The target was the HTH LytTR-type domain of the transcriptional regulatory protein BtsR from Salmonella typhi.

Target sequence: IPCTGHSRIYLLQMDDVAFVSSRMSGVYVTSSEGKEGFTELTLRTLESRTPLLRCHRQFLVNMAHLQEIRLEDNGQAELILRNGLTVPVSRRYLKSLKEAIGL

Starting nanobody, numbered sequentially along the chain: EVQLVESGGGVVQPGGSLRLSCAASGFTIRNQIMYWYRQAAGIERELIAYITRGYIAYYVDSVKGRFTISRDNSENTMYLQMNSLRAEDTGLYYCARIAFKPTSQPGRLRLSFHWGQGTLVTVSS

Folding the sequences together gives this model.
Amino acid sequence: IPCTGHSRIYLLQMDDVAFVSSRMSGVYVTSSEGKEGFTELTLRTLESRTPLLRCHRQFLVNMAHLQEIRLEDNGQAELILRNGLTVPVSRRYLKSLKEAIGL
Amino acid sequence: EVQLVESGGGVVQPGGSLRLSCAASGFTIRNQIMYWYRQAAGIERELIAYITRGYIAYYVDSVKGRFTISRDNSENTMYLQMNSLRAEDTGLYYCARIAFKPTSQPGRLRLSFHWGQGTLVTVSS
Repeated sequence: IPCTGHSRIYLLQMDDVAFVSSRMSGVYVTSSEGKEGFTELTLRTLESRTPLLRCHRQFLVNMAHLQEIRLEDNGQAELILRNGLTVPVSRRYLKSLKEAIGL
Repeated sequence: EVQLVESGGGVVQPGGSLRLSCAASGFTIRNQIMYWYRQAAGIERELIAYITRGYIAYYVDSVKGRFTISRDNSENTMYLQMNSLRAEDTGLYYCARIAFKPTSQPGRLRLSFHWGQGTLVTVSS
């Protein structure tokens, strides 16, 4: 995934990607080590071209880094990654995610 | 009862090919992410590939371009085609699906796996 950080353009290998998030300022790829890089790719493009899974309107997650899931009473959830970071799961995507992971 | 049964392992020379199968029972693979791991002697199991329900595959760098994961939902079976095998590919190969274990906190589940028994791949001259 092409990324920009510290005035550089670099390629982040899929094994190093923990999650991708969309913000008002753009789309950011967070590495397994917690570093962020800006990408010009959209969540839609990344979802269609990579194994990343959509778990929220603004997030894609790499299931290879998943450690725990916290289910909430309101139909939402959080994914807890091996690096300690968390990624939200919204109600809209929770059913589809549960099916993908056998819940 | 959830079961995963791997088959297709064997002895092959370097550069050779093998096709592994993972037959699932007790659940359908159709909507699940399915995984292949391997374990060399004295080393912990390592992820080598997984395939999403949308047929998109992930591969670790050491096997990318040589291994191909696929699924046949009608046969409830996952496959791993291994080409250009090397001595370092020797090991016990497991298929897996995600499972979850409860924690002490309600609603918090820790990731685990349902594993098969494994199929042995030996690459030697």

Every structure and outcome here was predicted by a model, and none was measured in an experiment.

## Trial 1: Position 32

We began in the binder's CDR1, with glutamine 32 to serine. The glutamine rested against the target's Gly102. Predicted binding was about the same, so the starting design remained the incumbent, our best so far. The model could not place this variant reliably, leaving no contacts to interpret.

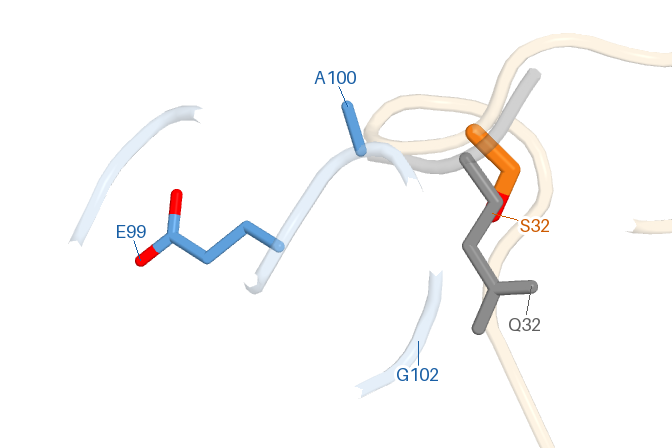
Glutamine 32 to serine near target Glu99, Ala100 and Gly102, with the old side chain gray, the new one orange and the target's residues blue. In every panel, a dashed line is a polar contact in that particular model; the text follows the consensus of the predictions, so the two can differ.

## Trial 2: Position 57

Next came alanine 57 to isoleucine in CDR2, where the alanine only grazed the target's Pro51. The ranking hardly moved, and the incumbent stayed. Isoleucine also just brushed Pro51, which suggests that its extra bulk found little to hold.

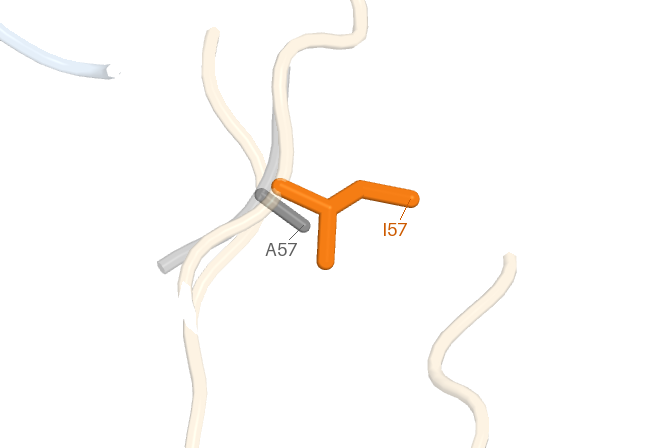
Alanine 57 to isoleucine, with no target residue near enough to be drawn.

## Trial 3: Positions 33 and 110

This trial paired isoleucine 33 to tryptophan with arginine 110 to histidine. Ile33 lay against the target's Leu53, Met63 and Ala100, with a backbone hydrogen bond to Ala100, while Arg110 in CDR3 formed a salt bridge with target Glu68.

By the score, the pair was level with the incumbent, and it was not kept. Tryptophan retained Leu53 and Met63 but lost Ala100. Histidine touched target Gln67 and replaced the salt bridge with a hydrogen bond. Gains and losses may have cancelled.

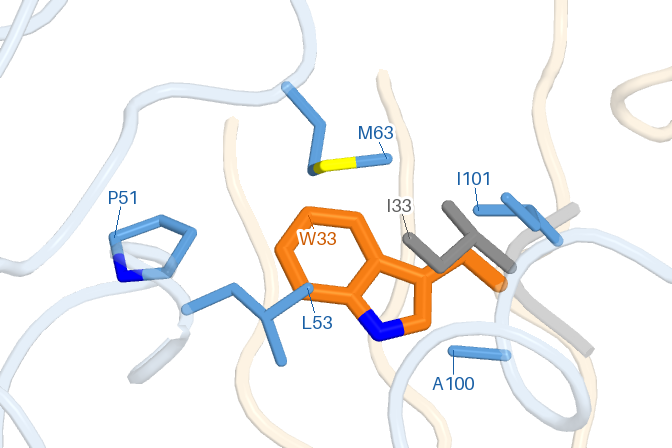
Isoleucine 33 to tryptophan, among target Pro51, Leu53, Met63, Ala100 and Ile101.

## Trial 4: Position 107

In CDR3, glycine 107 to valine changed a residue whose backbone was hydrogen-bonded to that of the target's Leu71. The variant ranked worse and was dropped. No dependable structure emerged, so we can only guess that valine, which branches right beside the backbone, hindered the local loop shape.

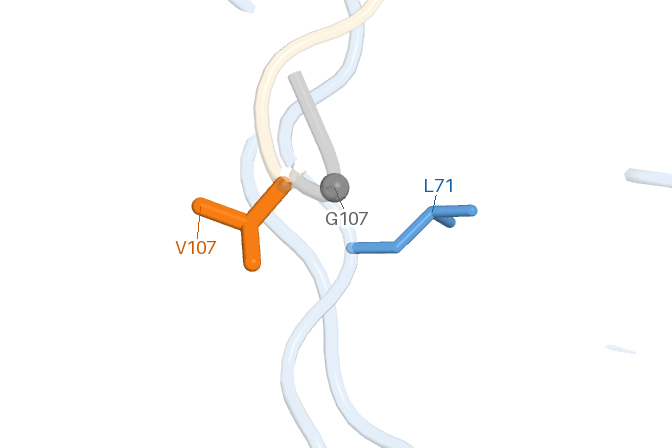
Glycine 107 to valine, beside target Leu71.

## Trial 5: Position 107

The same backbone link to target Leu71 was at stake in glycine 107 to methionine. Predicted binding was essentially unchanged, and glycine stayed. Methionine preserved the hydrogen bond and leaned on the target's Leu71 and Glu72. Apparently a flexible side chain could fit here, though it brought no net benefit.

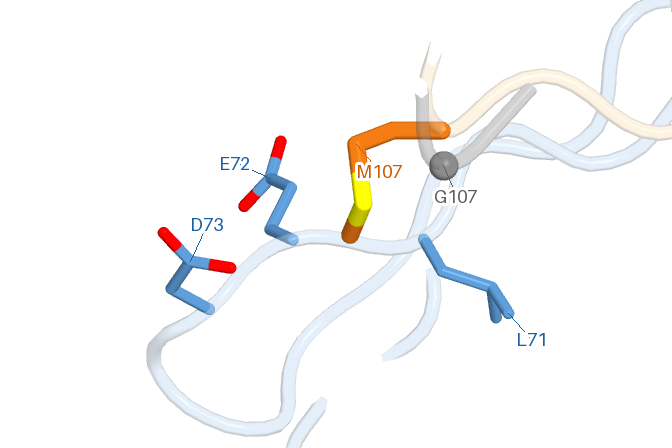
Glycine 107 to methionine, with target Leu71, Glu72 and Asp73.

## Trial 6: Position 56

Back in CDR2, isoleucine 56 to threonine altered a side chain that sat against the target's Thr50 and Pro51. By the model, this design was less likely to bind, and it was set aside. Its placement was uncertain, but a smaller, more polar residue would plausibly cover the proline ring less well.

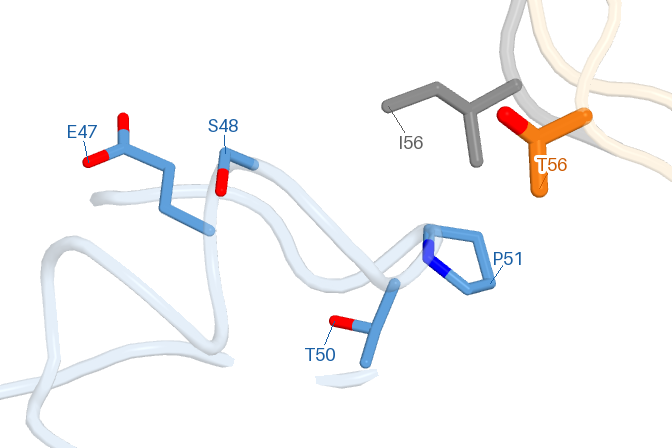
Isoleucine 56 to threonine, near target Glu47, Ser48, Thr50 and Pro51.

## Trial 7: Position 32

Glutamine 32 to lysine revisited the contact with the target's Gly102. The design ranked alongside the incumbent and did not replace it. Lysine touched Gly102 as glutamine had, and its positive charge seemed to find no partner.

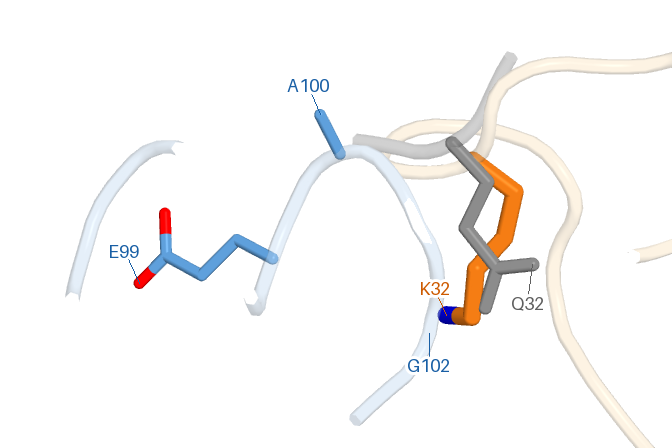
Glutamine 32 to lysine, near target Glu99, Ala100 and Gly102.

## Trial 8: Position 35

Then came tyrosine 35 to tryptophan in CDR1. The tyrosine scarcely reached the target's Met63. Predicted binding was stronger, and this design became the incumbent. Tryptophan made real contact with Met63, probably because its larger ring system spanned a gap. Methionine's flexible, sulfur-bearing side chain generally sits well against an aromatic face.

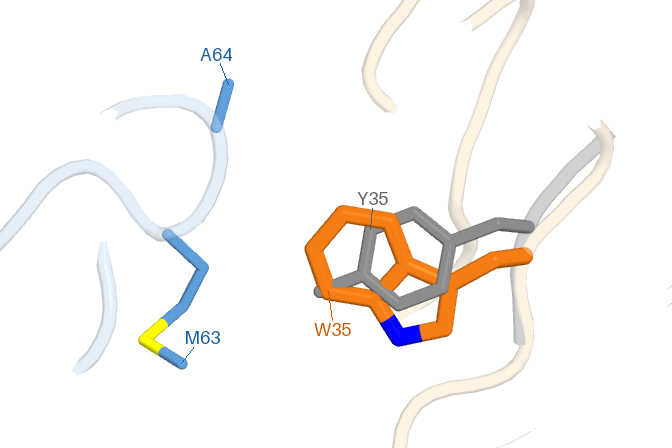
Tyrosine 35 to tryptophan, beside target Met63 and Ala64.

## Trial 9: Position 108

With Trp35 in place, the next substitution was arginine 108 to tyrosine. The arginine formed a salt bridge with the target's Glu68 and lay against its Arg70. Neither design was clearly superior by the score, so arginine remained. Tyrosine hydrogen-bonded to Arg70 and touched both it and target Ile80, perhaps making up for the lost ion pair.

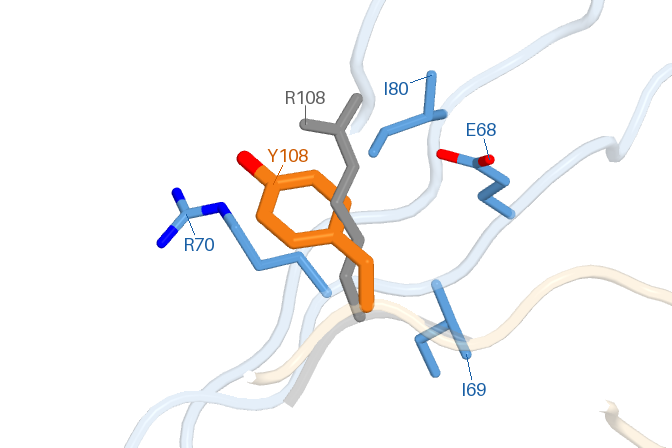
Arginine 108 to tyrosine, with target Glu68, Ile69, Arg70 and Ile80.

## Trial 10: Position 58

Tyrosine 58 to phenylalanine removed a single hydroxyl from CDR2. The tyrosine contacted the target's Met14, Pro51 and Ala64 and hydrogen-bonded to its Asp15.

The variant ranked better and was carried forward. Phenylalanine kept the three nonpolar contacts and now simply rested against Asp15. A hydrogen bond at an interface has to repay the cost of stripping water from both partners, and this one may not have done so.

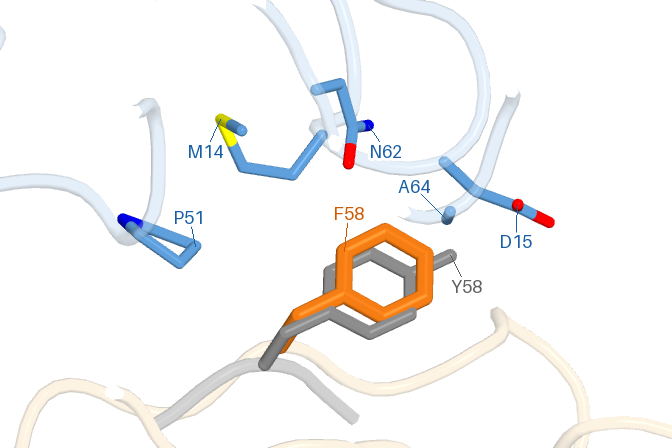
Tyrosine 58 to phenylalanine, among target Met14, Asp15, Pro51, Asn62 and Ala64.

## Trial 11: Positions 50 and 56

Two CDR2 substitutions arrived together, tyrosine 50 to tryptophan and isoleucine 56 to valine. Tyr50 touched the target's Pro51, Met63 and Ala64 and hydrogen-bonded to its Asn62, while Ile56 covered target Arg49, Thr50 and Pro51.

Predicted binding was far weaker, and both were discarded. The model gave no trustworthy arrangement. Tryptophan may have crowded the site while valine covered too little, but their effects could not be separated.

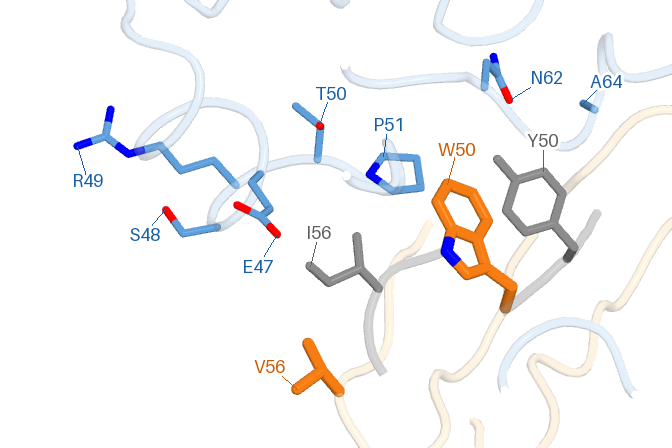
Tyrosine 50 to tryptophan and isoleucine 56 to valine, near target Arg49, Thr50, Pro51, Asn62 and Ala64.

## Trial 12: Positions 32 and 53

Glutamine 32 to arginine was combined with arginine 53 to valine. In the incumbent, Gln32 only skimmed the target's Glu99, Ala100 and Gly102. Arg53 hydrogen-bonded to target Ser96 and formed a salt bridge with Glu99.

The pair was superior by the score, and both joined the incumbent. Arg32 settled against Gly102 and Val53 against Ala100, while the binder's Asn31 gained a hydrogen bond to Glu99. A compact nonpolar contact may have served better than polar bonds from a long, mobile side chain, although neither substitution was tested alone.

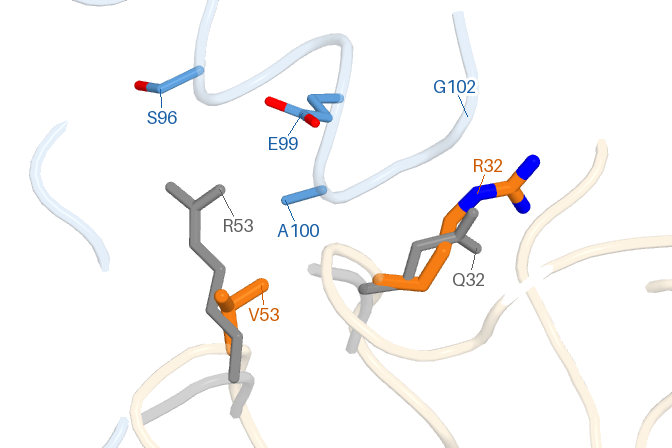
Arginine 53 to valine and glutamine 32 to arginine, with target Ser96, Glu99, Ala100 and Gly102.

## Trial 13: Positions 58 and 98

Here phenylalanine 58 to arginine came with isoleucine 98 to tyrosine. Phe58 lay among the target's Met14, Asp15, Pro51, Asn62 and Ala64, and Ile98 in CDR3 met target Ile101.

The model judged this design far less likely to bind, so the incumbent stood. The nanobody shifted on the target, with Arg58 hydrogen-bonding to the backbone of target Glu47 and Thr50, and Tyr98 to that of target Met63. The binder's Asn31 and Arg32 lost their contacts. Either the new charge or the added bulk could have displaced it.

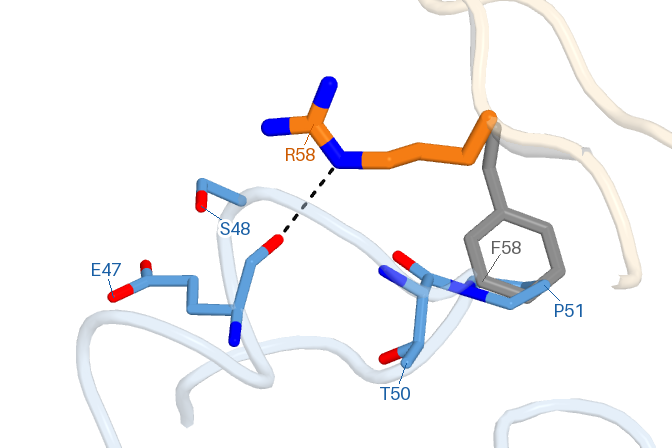
Phenylalanine 58 to arginine, with the old binder laid onto the new pose, near target Glu47, Ser48, Thr50 and Pro51.

## Trial 14: Position 58

Phenylalanine 58 to tyrosine returned the hydroxyl to the ring lying among those same five target residues. This design ranked worse, and phenylalanine was retained. The hydrogen bond to target Asp15 reappeared, and the ring's contact with target Asn62 was lost. That made two backgrounds in which the hydroxyl seemed to cost more than it earned.

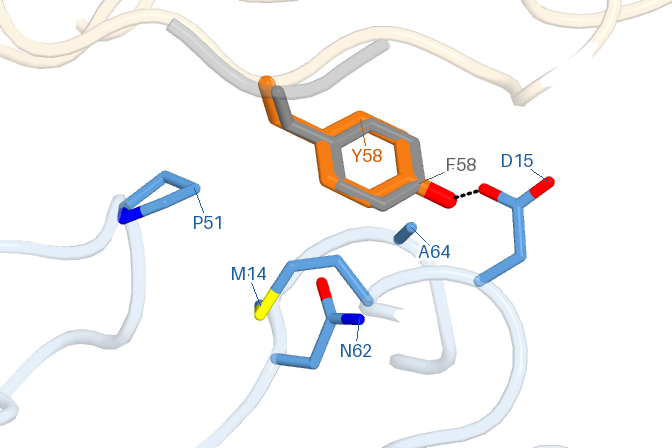
Phenylalanine 58 to tyrosine, among target Met14, Asp15, Pro51, Asn62 and Ala64.

## Trial 15: Positions 107 and 110

In CDR3, glycine 107 to aspartate accompanied arginine 110 to tyrosine. The old residues supplied the backbone bond to target Leu71 and a salt bridge to target Glu68, respectively.

Predicted binding held steady, and neither was adopted. Aspartate kept the backbone bond, and tyrosine lay against the target's Gln67 and Glu68. That salt bridge therefore looked dispensable, at least with the binder's Arg108 still paired to Glu68.

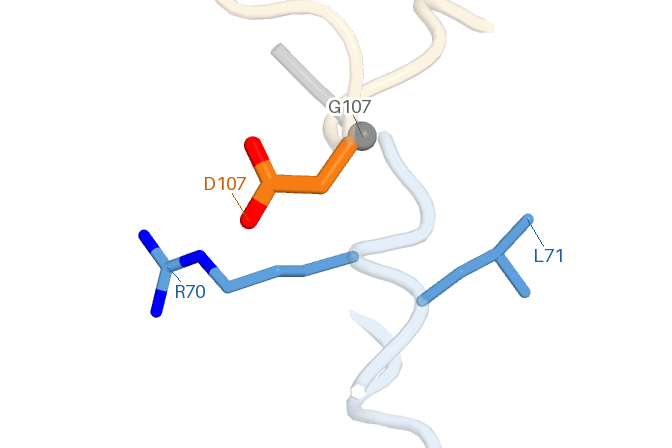
Glycine 107 to aspartate, beside target Arg70 and Leu71.

## Trial 16: Position 108

Arginine 108 to tryptophan replaced a residue that paired with the target's Glu68 but also sat near its positively charged Arg70. The result was a near tie by the score, leaving the incumbent in place. Tryptophan rested on target Arg70 and Ile80, much as tyrosine had. New packing and relief of repulsion may have offset the missing salt bridge.

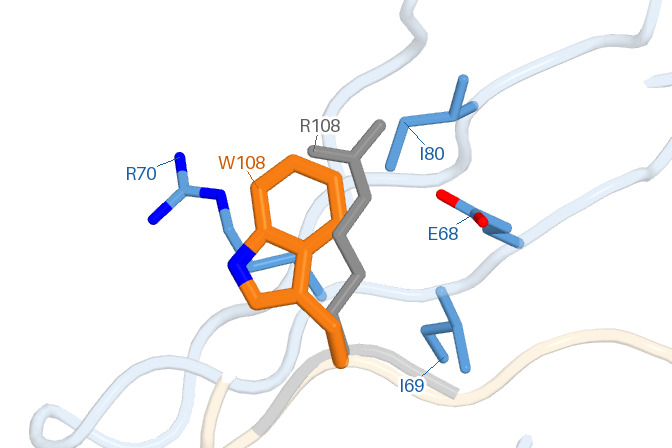
Arginine 108 to tryptophan, with target Glu68, Ile69, Arg70 and Ile80.

## Trial 17: Position 58

Phenylalanine 58 to leucine put an aliphatic side chain where the ring met the target's Met14, Asp15, Pro51, Asn62 and Ala64. It proved inferior by the score and was not kept. Leucine reached the first three but not Asn62 or Ala64, and the binder's Tyr50 lost its hold on target Met63. The site seemed to need the breadth of a ring as well as nonpolar character.

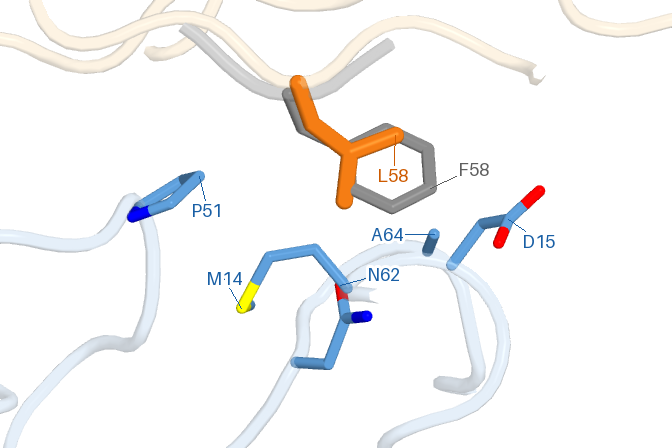
Phenylalanine 58 to leucine, among target Met14, Asp15, Pro51, Asn62 and Ala64.

## Trial 18: Positions 50 and 56

Tyrosine 50 to leucine was paired with isoleucine 56 to tyrosine. Tyr50 contacted the target's Pro51, Met63 and Ala64, with hydrogen bonds to its Asn62 and the Met63 backbone. Ile56 sat on target Thr50 and Pro51.

The design ranked far worse and was rejected. Leucine touched only Ala64, and the binder's Trp35 lost Met63, although Tyr56 spread across target residues 48 to 51 and bonded to the Ser48 backbone. Losing the Tyr50 network was a plausible cause, but the pairing left that unproven.

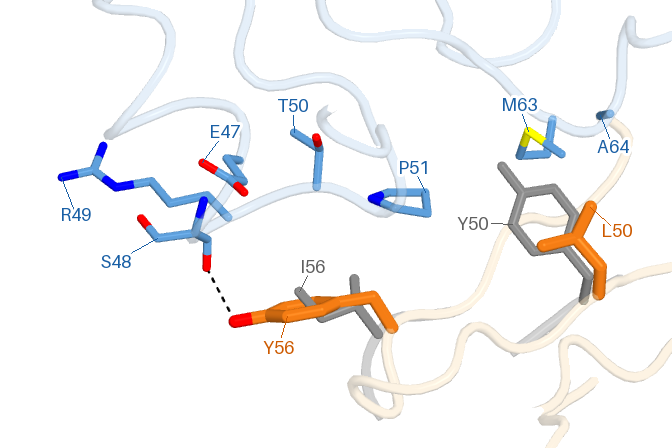
Isoleucine 56 to tyrosine and tyrosine 50 to leucine, near target Ser48, Arg49, Thr50, Pro51, Met63 and Ala64.

## The overall best design

The best design was the one from trial 12, and it ranked far better than the start, with a confidently modelled interface. It carried glutamine 32 to arginine, tyrosine 35 to tryptophan, arginine 53 to valine and tyrosine 58 to phenylalanine.

Final sequence: EVQLVESGGGVVQPGGSLRLSCAASGFTIRNRIMWWYRQAAGIERELIAYITVGYIAFYVDSVKGRFTISRDNSENTMYLQMNSLRAEDTGLYYCARIAFKPTSQPGRLRLSFHWGQGTLVTVSS

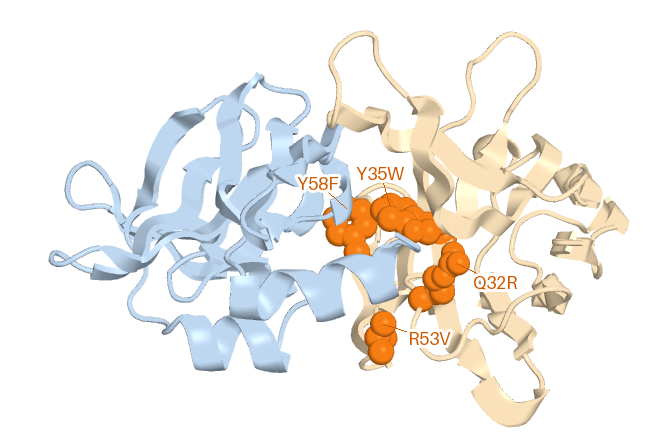
The whole final complex, with the target pale blue, the binder pale orange and the side chains that differ from the start as orange spheres.

So what did this target want from a binder? The predictions favored aromatic side chains around its Pro51, Met63 and Ala64: tryptophan at binder position 35, phenylalanine at 58 and, judging only from paired substitutions, tyrosine at 50. They preferred isoleucine to threonine at 56, and favored Arg32 and Val53 as a pair.

In the modelled complex, the binder's Ile33, Ile98 and Phe100 added nonpolar contacts, while its residues 107, 109 and 111 made backbone hydrogen bonds to target Leu71, Ile69 and Gln67. Side chains at binder positions 108 and 110 could be exchanged with little effect.

The predictions argued against valine at 107, tyrosine or leucine at 58, arginine at 58 together with tyrosine at 98, and both joint replacements of Tyr50 and Ile56. On the whole, they rewarded well-fitted nonpolar surface more reliably than an extra hydrogen bond or salt bridge.